Nanobody designs against a DUF4440 domain-containing protein

A tryptophan on a loop marks this site on a DUF4440 domain-containing protein from Hyphomonadaceae. Its neighbours form a largely hydrophobic surface with charged edges. The structures and binding changes described here are all predictions, not measurements.

Target: MPDFSDIWDIEKQLWTGPAEEYDRLMAPHCVMVFPLPAGILKREKIIETVKLAPRWDHVEFDSETAVQSGEGTVTLAYVGRCLKDHDTYEAYCSSTYVKSDKGWQIVQHQQTPA

Starting nanobody: QVQLVESGGGLVQAGASLRLSCAASGSIDYSRLQSVGWYRQAPGKQRELVAAINFGFGLINYADSVKGRFTISRDRAKNMVYLQMNSLKPEDTAVYYCNFQFLKSRRTYDSWGQGTQVTVSS

Folding the sequences together gives this model.
Amino acid sequence: MPDFSDIWDIEKQLWTGPAEEYDRLMAPHCVMVFPLPAGILKREKIIETVKLAPRWDHVEFDSETAVQSGEGTVTLAYVGRCLKDHDTYEAYCSSTYVKSDKGWQIVQHQQTPA
Amino acid sequence: QVQLVESGGGLVQAGASLRLSCAASGSIDYSRLQSVGWYRQAPGKQRELVAAINFGFGLINYADSVKGRFTISRDRAKNMVYLQMNSLKPEDTAVYYCNFQFLKSRRTYDSWGQGTQVTVSS
């Protein structure tokens, strides 16, 4: 199976990494879909809302699947399980990445609550 | 069953501050908790989001009308959610409700408090 460890590392940064990195990790046109009340967010709103919240301390991925479409598009699917202090959260997730001259950048994410 | 009780409302003058508290009790399954938040309803209007902590990547959302003036926070050990409201305006007059949203099977369900009245005089 192809090794997409770079892209999986980026995915983990969306959960646990500094909010300031989102501007670099996202493609210019990125959309994410979260459970309500967050809902459907576009690039600028994603950055705004993530900056206001603490980051998860730890995330584990399970059932990882990656599908490549041509040279420049990869879709990830996984179960994300995360922890901060005593808070936990679990969701079935998908993310789509496109290749650019800046490397792989996310264009789409969706969470289906578990 | 989760029970939510809001407190901290009252009558204040424009420009004042208030801090709302939401005490959660009962059987709280934190593993299924998806968001906690504050909503408000003014007379003749629909209930609207004020502020929410959404657990996805870690997100806090505010209504545009309250950004920079209101701050949501949470004390997990005490089962409390707070709304700090600064620079209050008459337009903030409403009943404020606390909300916890949980996942259950293929749908979400939520619990609401009875609300606390905030009245801001000009």

Numbering runs sequentially along each chain, not by an antibody scheme. At the start, CDR2 makes most of the contacts. Its F57 sits among the target's L14, W15, Y22, M32, F34 and H109, and its F55 lies against Y89 and the loop tryptophan, W56. Replacements are always in the binder. Each variant is built on the best design so far, the parent, and takes its place only by improving on it.

With G to P at position 58 and Q to R at position 101, the variant is predicted to outperform the starting design. In CDR2, G58 only grazes the target, whereas P58 packs against its loop from A53 to W56. In CDR3, the longer R101 hydrogen bonds to the backbone of target L36, which Q101 merely brushed. Either may help, and proline may also stiffen CDR2. Both are carried forward.

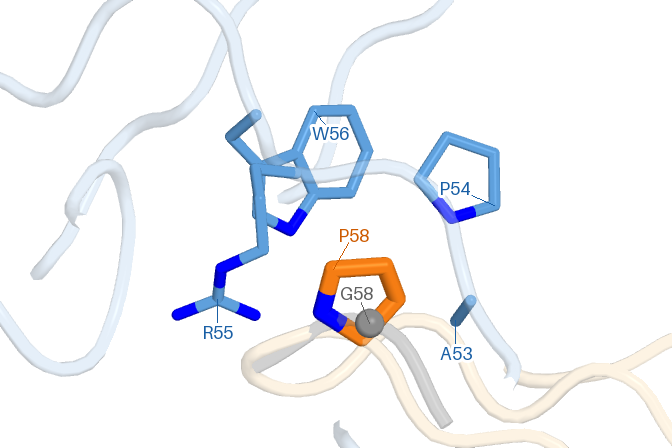
G to P at position 58 beside target A53, P54, R55 and W56, with the old side chain gray, the new one orange and target residues blue. Dashes in these pictures mark polar contacts in a single prediction; the text counts only contacts that most of the models share.

If the parent receives F to L at position 55 and L to Q at position 59, it is expected to bind far less strongly. No reliable pose emerges. Leucine lacks the flat ring that F55 lays against target W56 and Y89, and glutamine brings a polar amide to where L59 meets target F34, T49 and V50. Either CDR2 change could be responsible.

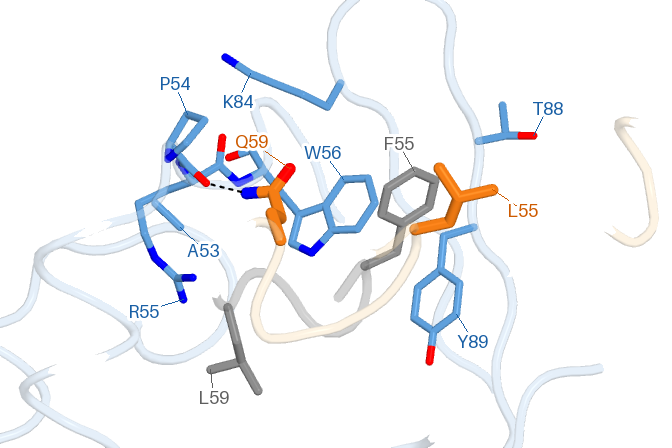
F to L at position 55 and L to Q at position 59, with target A53 to W56, T88 and Y89.

Were the parent to take on G to A at position 56 and F to M at position 102, the predicted result would be improved binding. The new methyl in CDR2 packs against target F34 and Y89, plausibly filling a gap left by glycine. Position 102 in CDR3 makes no lasting contact either way, though an indirect effect is possible. Binder N54 and R76 lose some packing, but both replacements are kept.

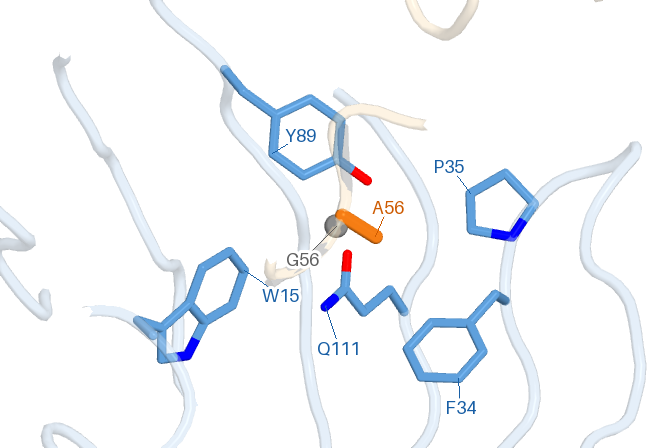
G to A at position 56 among target W15, F34, P35, Y89 and Q111.

Replacing F with E at position 55 and N with Y at position 61 renders the binder far less potent in the prediction. The complex cannot be modelled with confidence. Glutamate puts a charge where a ring met target W56 and Y89, while tyrosine may be too large for the spot N61 occupies against target A38.

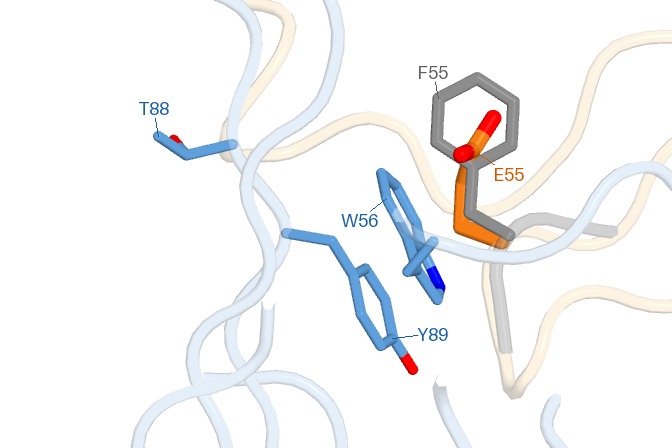
F to E at position 55 near target W56, T88 and Y89.

With S to D at position 35 and I to M at position 60, the variant is predicted to fall far below the parent. It has no dependable pose. S35 in CDR1 lies just within reach of target L36 and P37, nonpolar neighbours for a carboxylate. I60 in CDR2 makes a backbone hydrogen bond with target T49 and packs on L52 and A53, an arrangement flexible methionine might support less well.

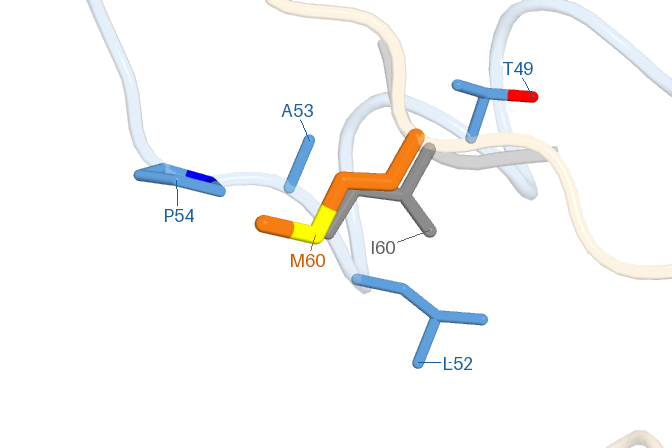
I to M at position 60 near target T49, L52, A53 and P54.

Given F to P at position 55 and P to G at position 58, the binder is expected to bind far less strongly. Its placement becomes uncertain. Reverting position 58 removes the ring that packs on target A53 to W56, but the starting design held its pose with glycine there. Suspicion therefore leans toward P55, which lacks both an aromatic ring and a backbone NH.

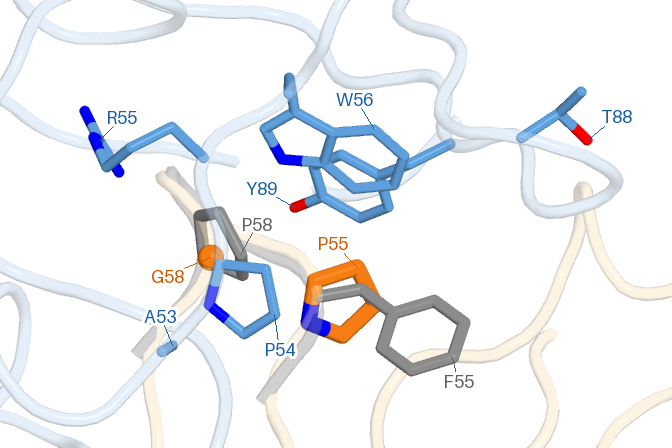
F to P at position 55 and P to G at position 58, with target A53 to W56, T88 and Y89.

Were the parent to take on Y to F at position 30 and I to Y at position 60, the computed result would be a loss of binding. Position 30 in CDR1 only skims target T88 with either ring. Y60 keeps the contacts of I60 and adds target P54, while binder P58 loses its packing on A53. The larger ring may nudge the loop, though the contacts do not clearly explain the loss.

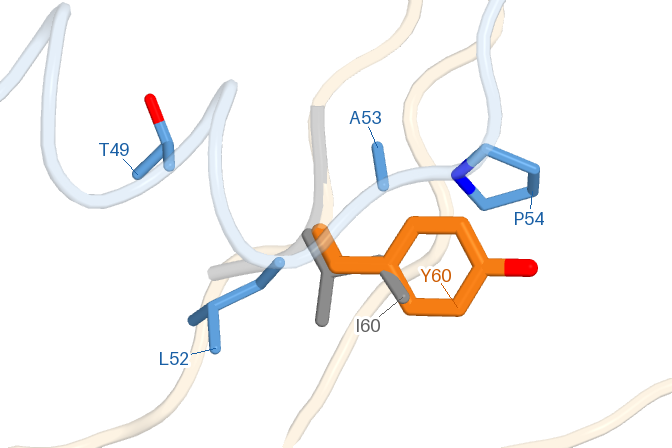
I to Y at position 60 beside target T49, L52, A53 and P54.

Replacing S with N at position 35 and L with F at position 59 leaves the binder far less potent, as modelled. No trustworthy pose is found. Phenylalanine is still hydrophobic but may overfill the space leucine occupies among target F34, T49 and V50. Asparagine also adds bulk near target L36 and P37, so the cause stays open.

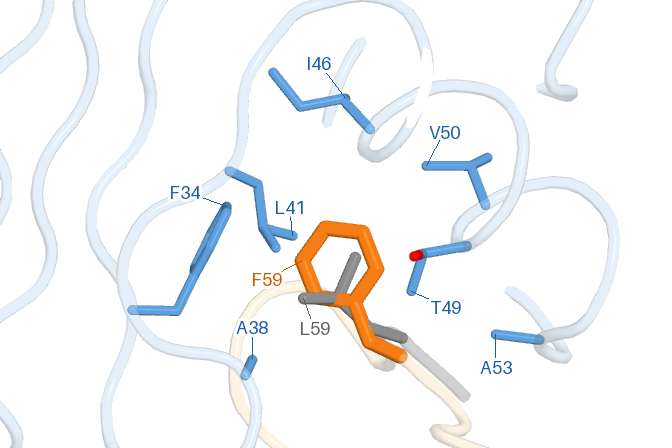
L to F at position 59 among target F34, A38, L41, I46, T49, V50 and A53.

With A to P at position 56 and R to Y at position 101, the variant is predicted to underperform the parent by a wide margin. The binding mode is unresolved. Proline may force an unsuitable backbone shape where A56 fits against target F34 and Y89, and a rigid tyrosine may not follow arginine's path to target L36.

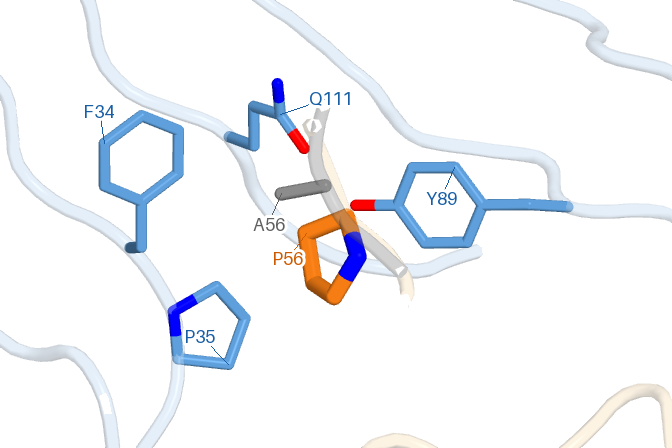
A to P at position 56 near target F34, P35, Y89 and Q111.

If the parent receives S to W at position 35 and A to S at position 56, it is expected to bind much more weakly. There is no credible pose to inspect. Tryptophan could crowd target L36 and P37 or the nanobody's own loops, while serine places a hydroxyl where a methyl met the rings of target F34 and Y89.

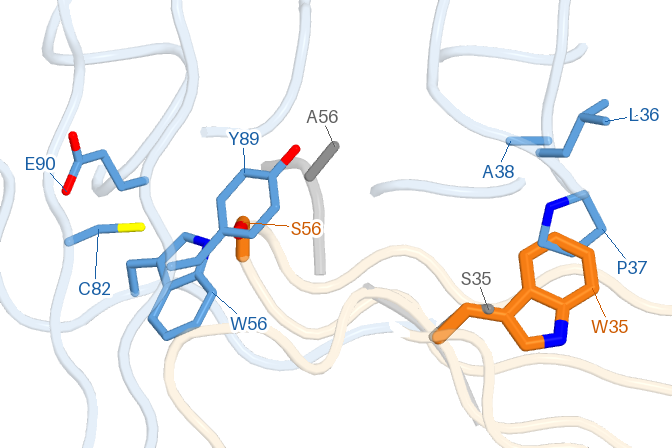
S to W at position 35 and A to S at position 56, laid onto the parent's pose, with target L36, P37, A38, W56 and Y89.

Were the parent to take on S to Q at position 31 and A to W at position 56, the predicted result would be a large loss of binding. The variant finds no settled position on the target. S31 in CDR1 has only a glancing contact with target T88, so the likelier cause is an indole forced into alanine's space by target F34 and Y89.

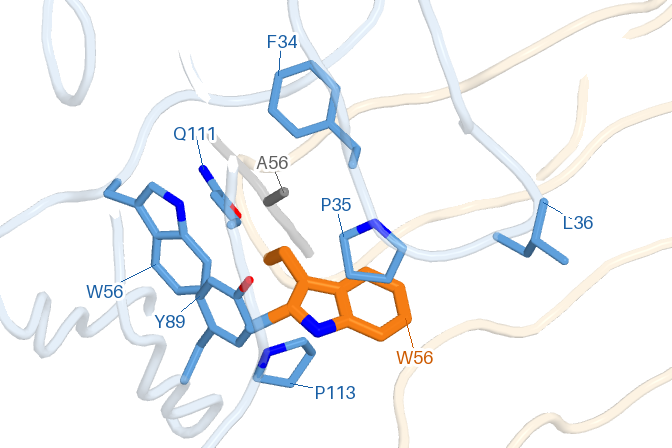
A to W at position 56 among target F34, P35, L36, W56, Y89, Q111 and P113.

Replacing L with S at position 59 and N with Q at position 61 renders the binder far less potent in the model. S59 still touches target T49 but gives up F34 and V50. Q61 gains hydrogen bonds to the backbone of target P37 and A38, and nearby contacts shift: binder L49 and A52 leave P37, and binder N54 loses its bond to target P35. The new bonds apparently cannot offset the lost hydrophobic packing.

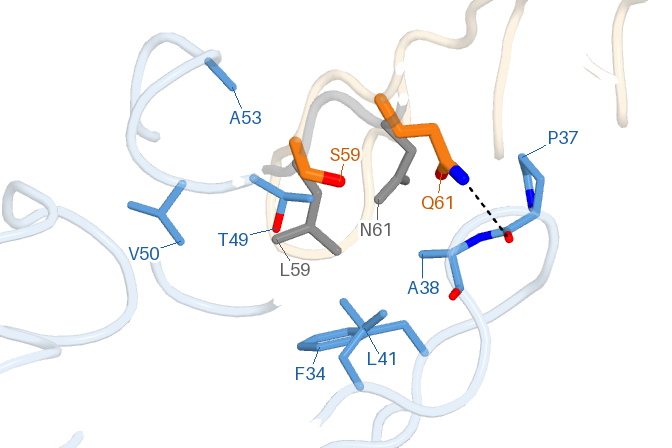
L to S at position 59 and N to Q at position 61, with target F34, P37, A38, T49 and V50.

With F to E at position 55 and A to G at position 56, the variant is predicted to underperform the parent. E55 retains target Y89 but loses W56. G56 takes over the backbone hydrogen bond to W56, without alanine's packing on target F34 and Y89. Salt bridges from binder D64 and R74 also go. The milder loss than in the earlier E55 variant suggests that Y61 did harm there, or that glycine helps accommodate E55.

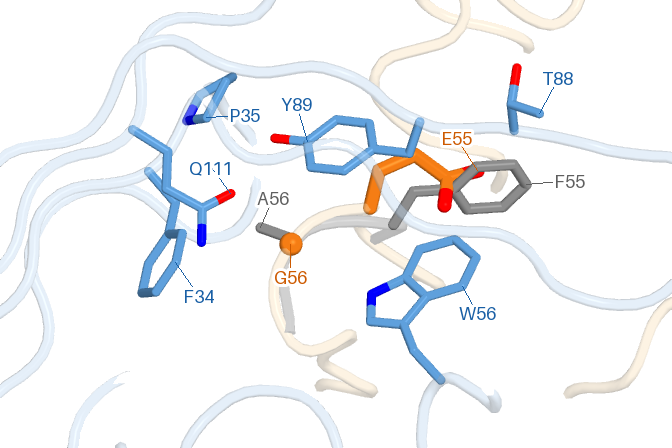
F to E at position 55 and A to G at position 56, with target F34, P35, W56 and Y89.

Given Q to L at position 34 and N to T at position 54, the binder is expected to bind more strongly. In CDR1, L34 keeps the contact with target P113 and offers it a nonpolar partner, and binder L103 packs there too. In CDR2, T54 trades a hydrogen bond to target P35 for packing on A38. The backbone bond to target W56 passes from binder F55 to A56; F55 stops packing on W56, and A56 on Y89. A better hydrophobic match may explain the gain, and both replacements are carried forward.

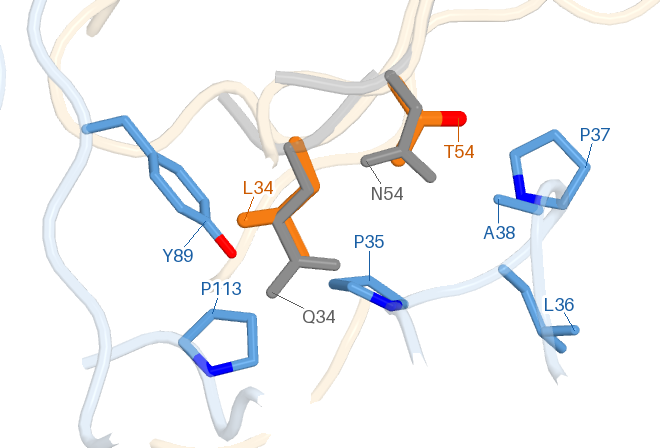
Q to L at position 34 and N to T at position 54, with target P35, L36, P37, A38, Y89 and P113.

Were the new parent to take on Y to L at position 30 and F to G at position 55, the computed result would be a steep loss of binding. No convincing pose remains. Y30 hardly reaches target T88, whereas glycine removes the ring resting on target Y89 and may loosen CDR2, making it the stronger suspect.

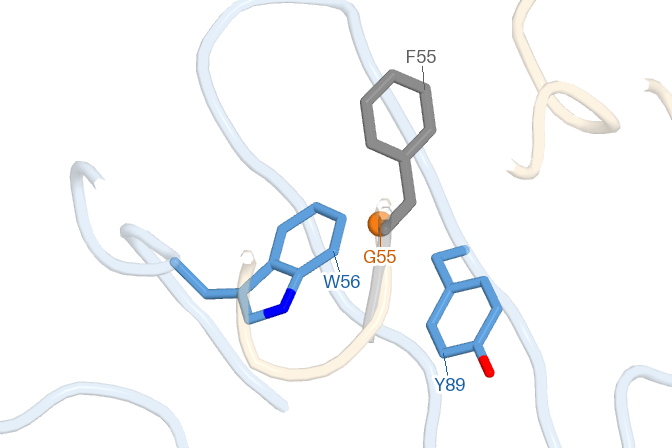
F to G at position 55 near target W56 and Y89.

Replacing S with M at position 35 and F with D at position 55 renders the binder far less potent by prediction. The pose is again uncertain. Methionine adds bulk beside target L36 and P37, and a short, charged aspartate is an unlikely substitute for the ring against target Y89.

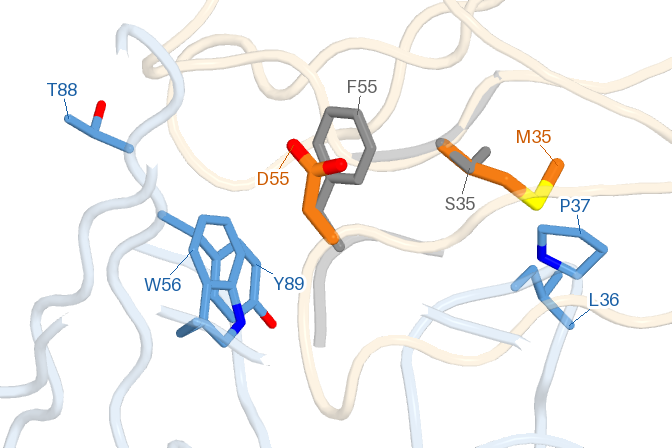
S to M at position 35 and F to D at position 55, laid onto the parent's pose, with target L36, P37, W56 and Y89.

The best design overall carries L34, T54, A56, P58, R101 and M102. It has a confidently modelled interface and is predicted to bind far better than the start.

Final nanobody: QVQLVESGGGLVQAGASLRLSCAASGSIDYSRLLSVGWYRQAPGKQRELVAAITFAFPLINYADSVKGRFTISRDRAKNMVYLQMNSLKPEDTAVYYCNFRMLKSRRTYDSWGQGTQVTVSS

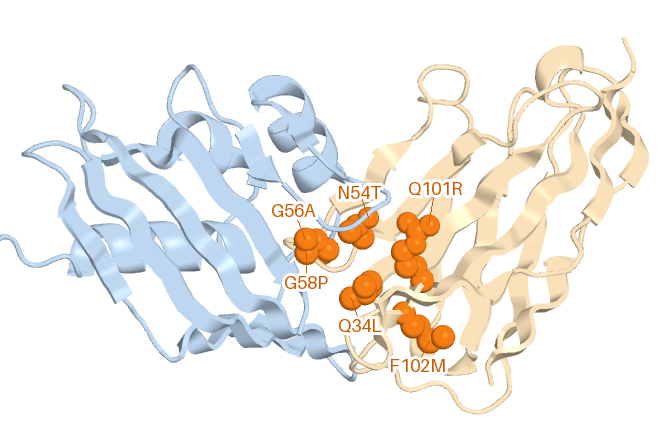
The whole final complex, with the target pale blue, the binder pale orange and side chains that differ from the start as orange spheres.

For this target, the predictions favor a closely fitted, hydrophobic CDR2. F57, never replaced, sits in the aromatic-rich pocket. Around it, the preferred residues are phenylalanine at 55 against target Y89, a small alanine at 56 against F34, proline at 58 along A53 to W56, leucine at 59 against F34, T49 and V50, and isoleucine at 60 beside its backbone bond to T49. Further out, the best design uses T54 on target A38, L34 and L103 on P113, and R101 on L36. Its framework K67 pairs with target E48, and R74 and R76 with D87.

The predictions argue against removing the ring at 55, exceeding alanine at 56, changing the size or polarity of L59, or enlarging S35 or N61. Replacements came in pairs, so each of these preferences is an inference, and extra contacts alone do not guarantee better predicted binding.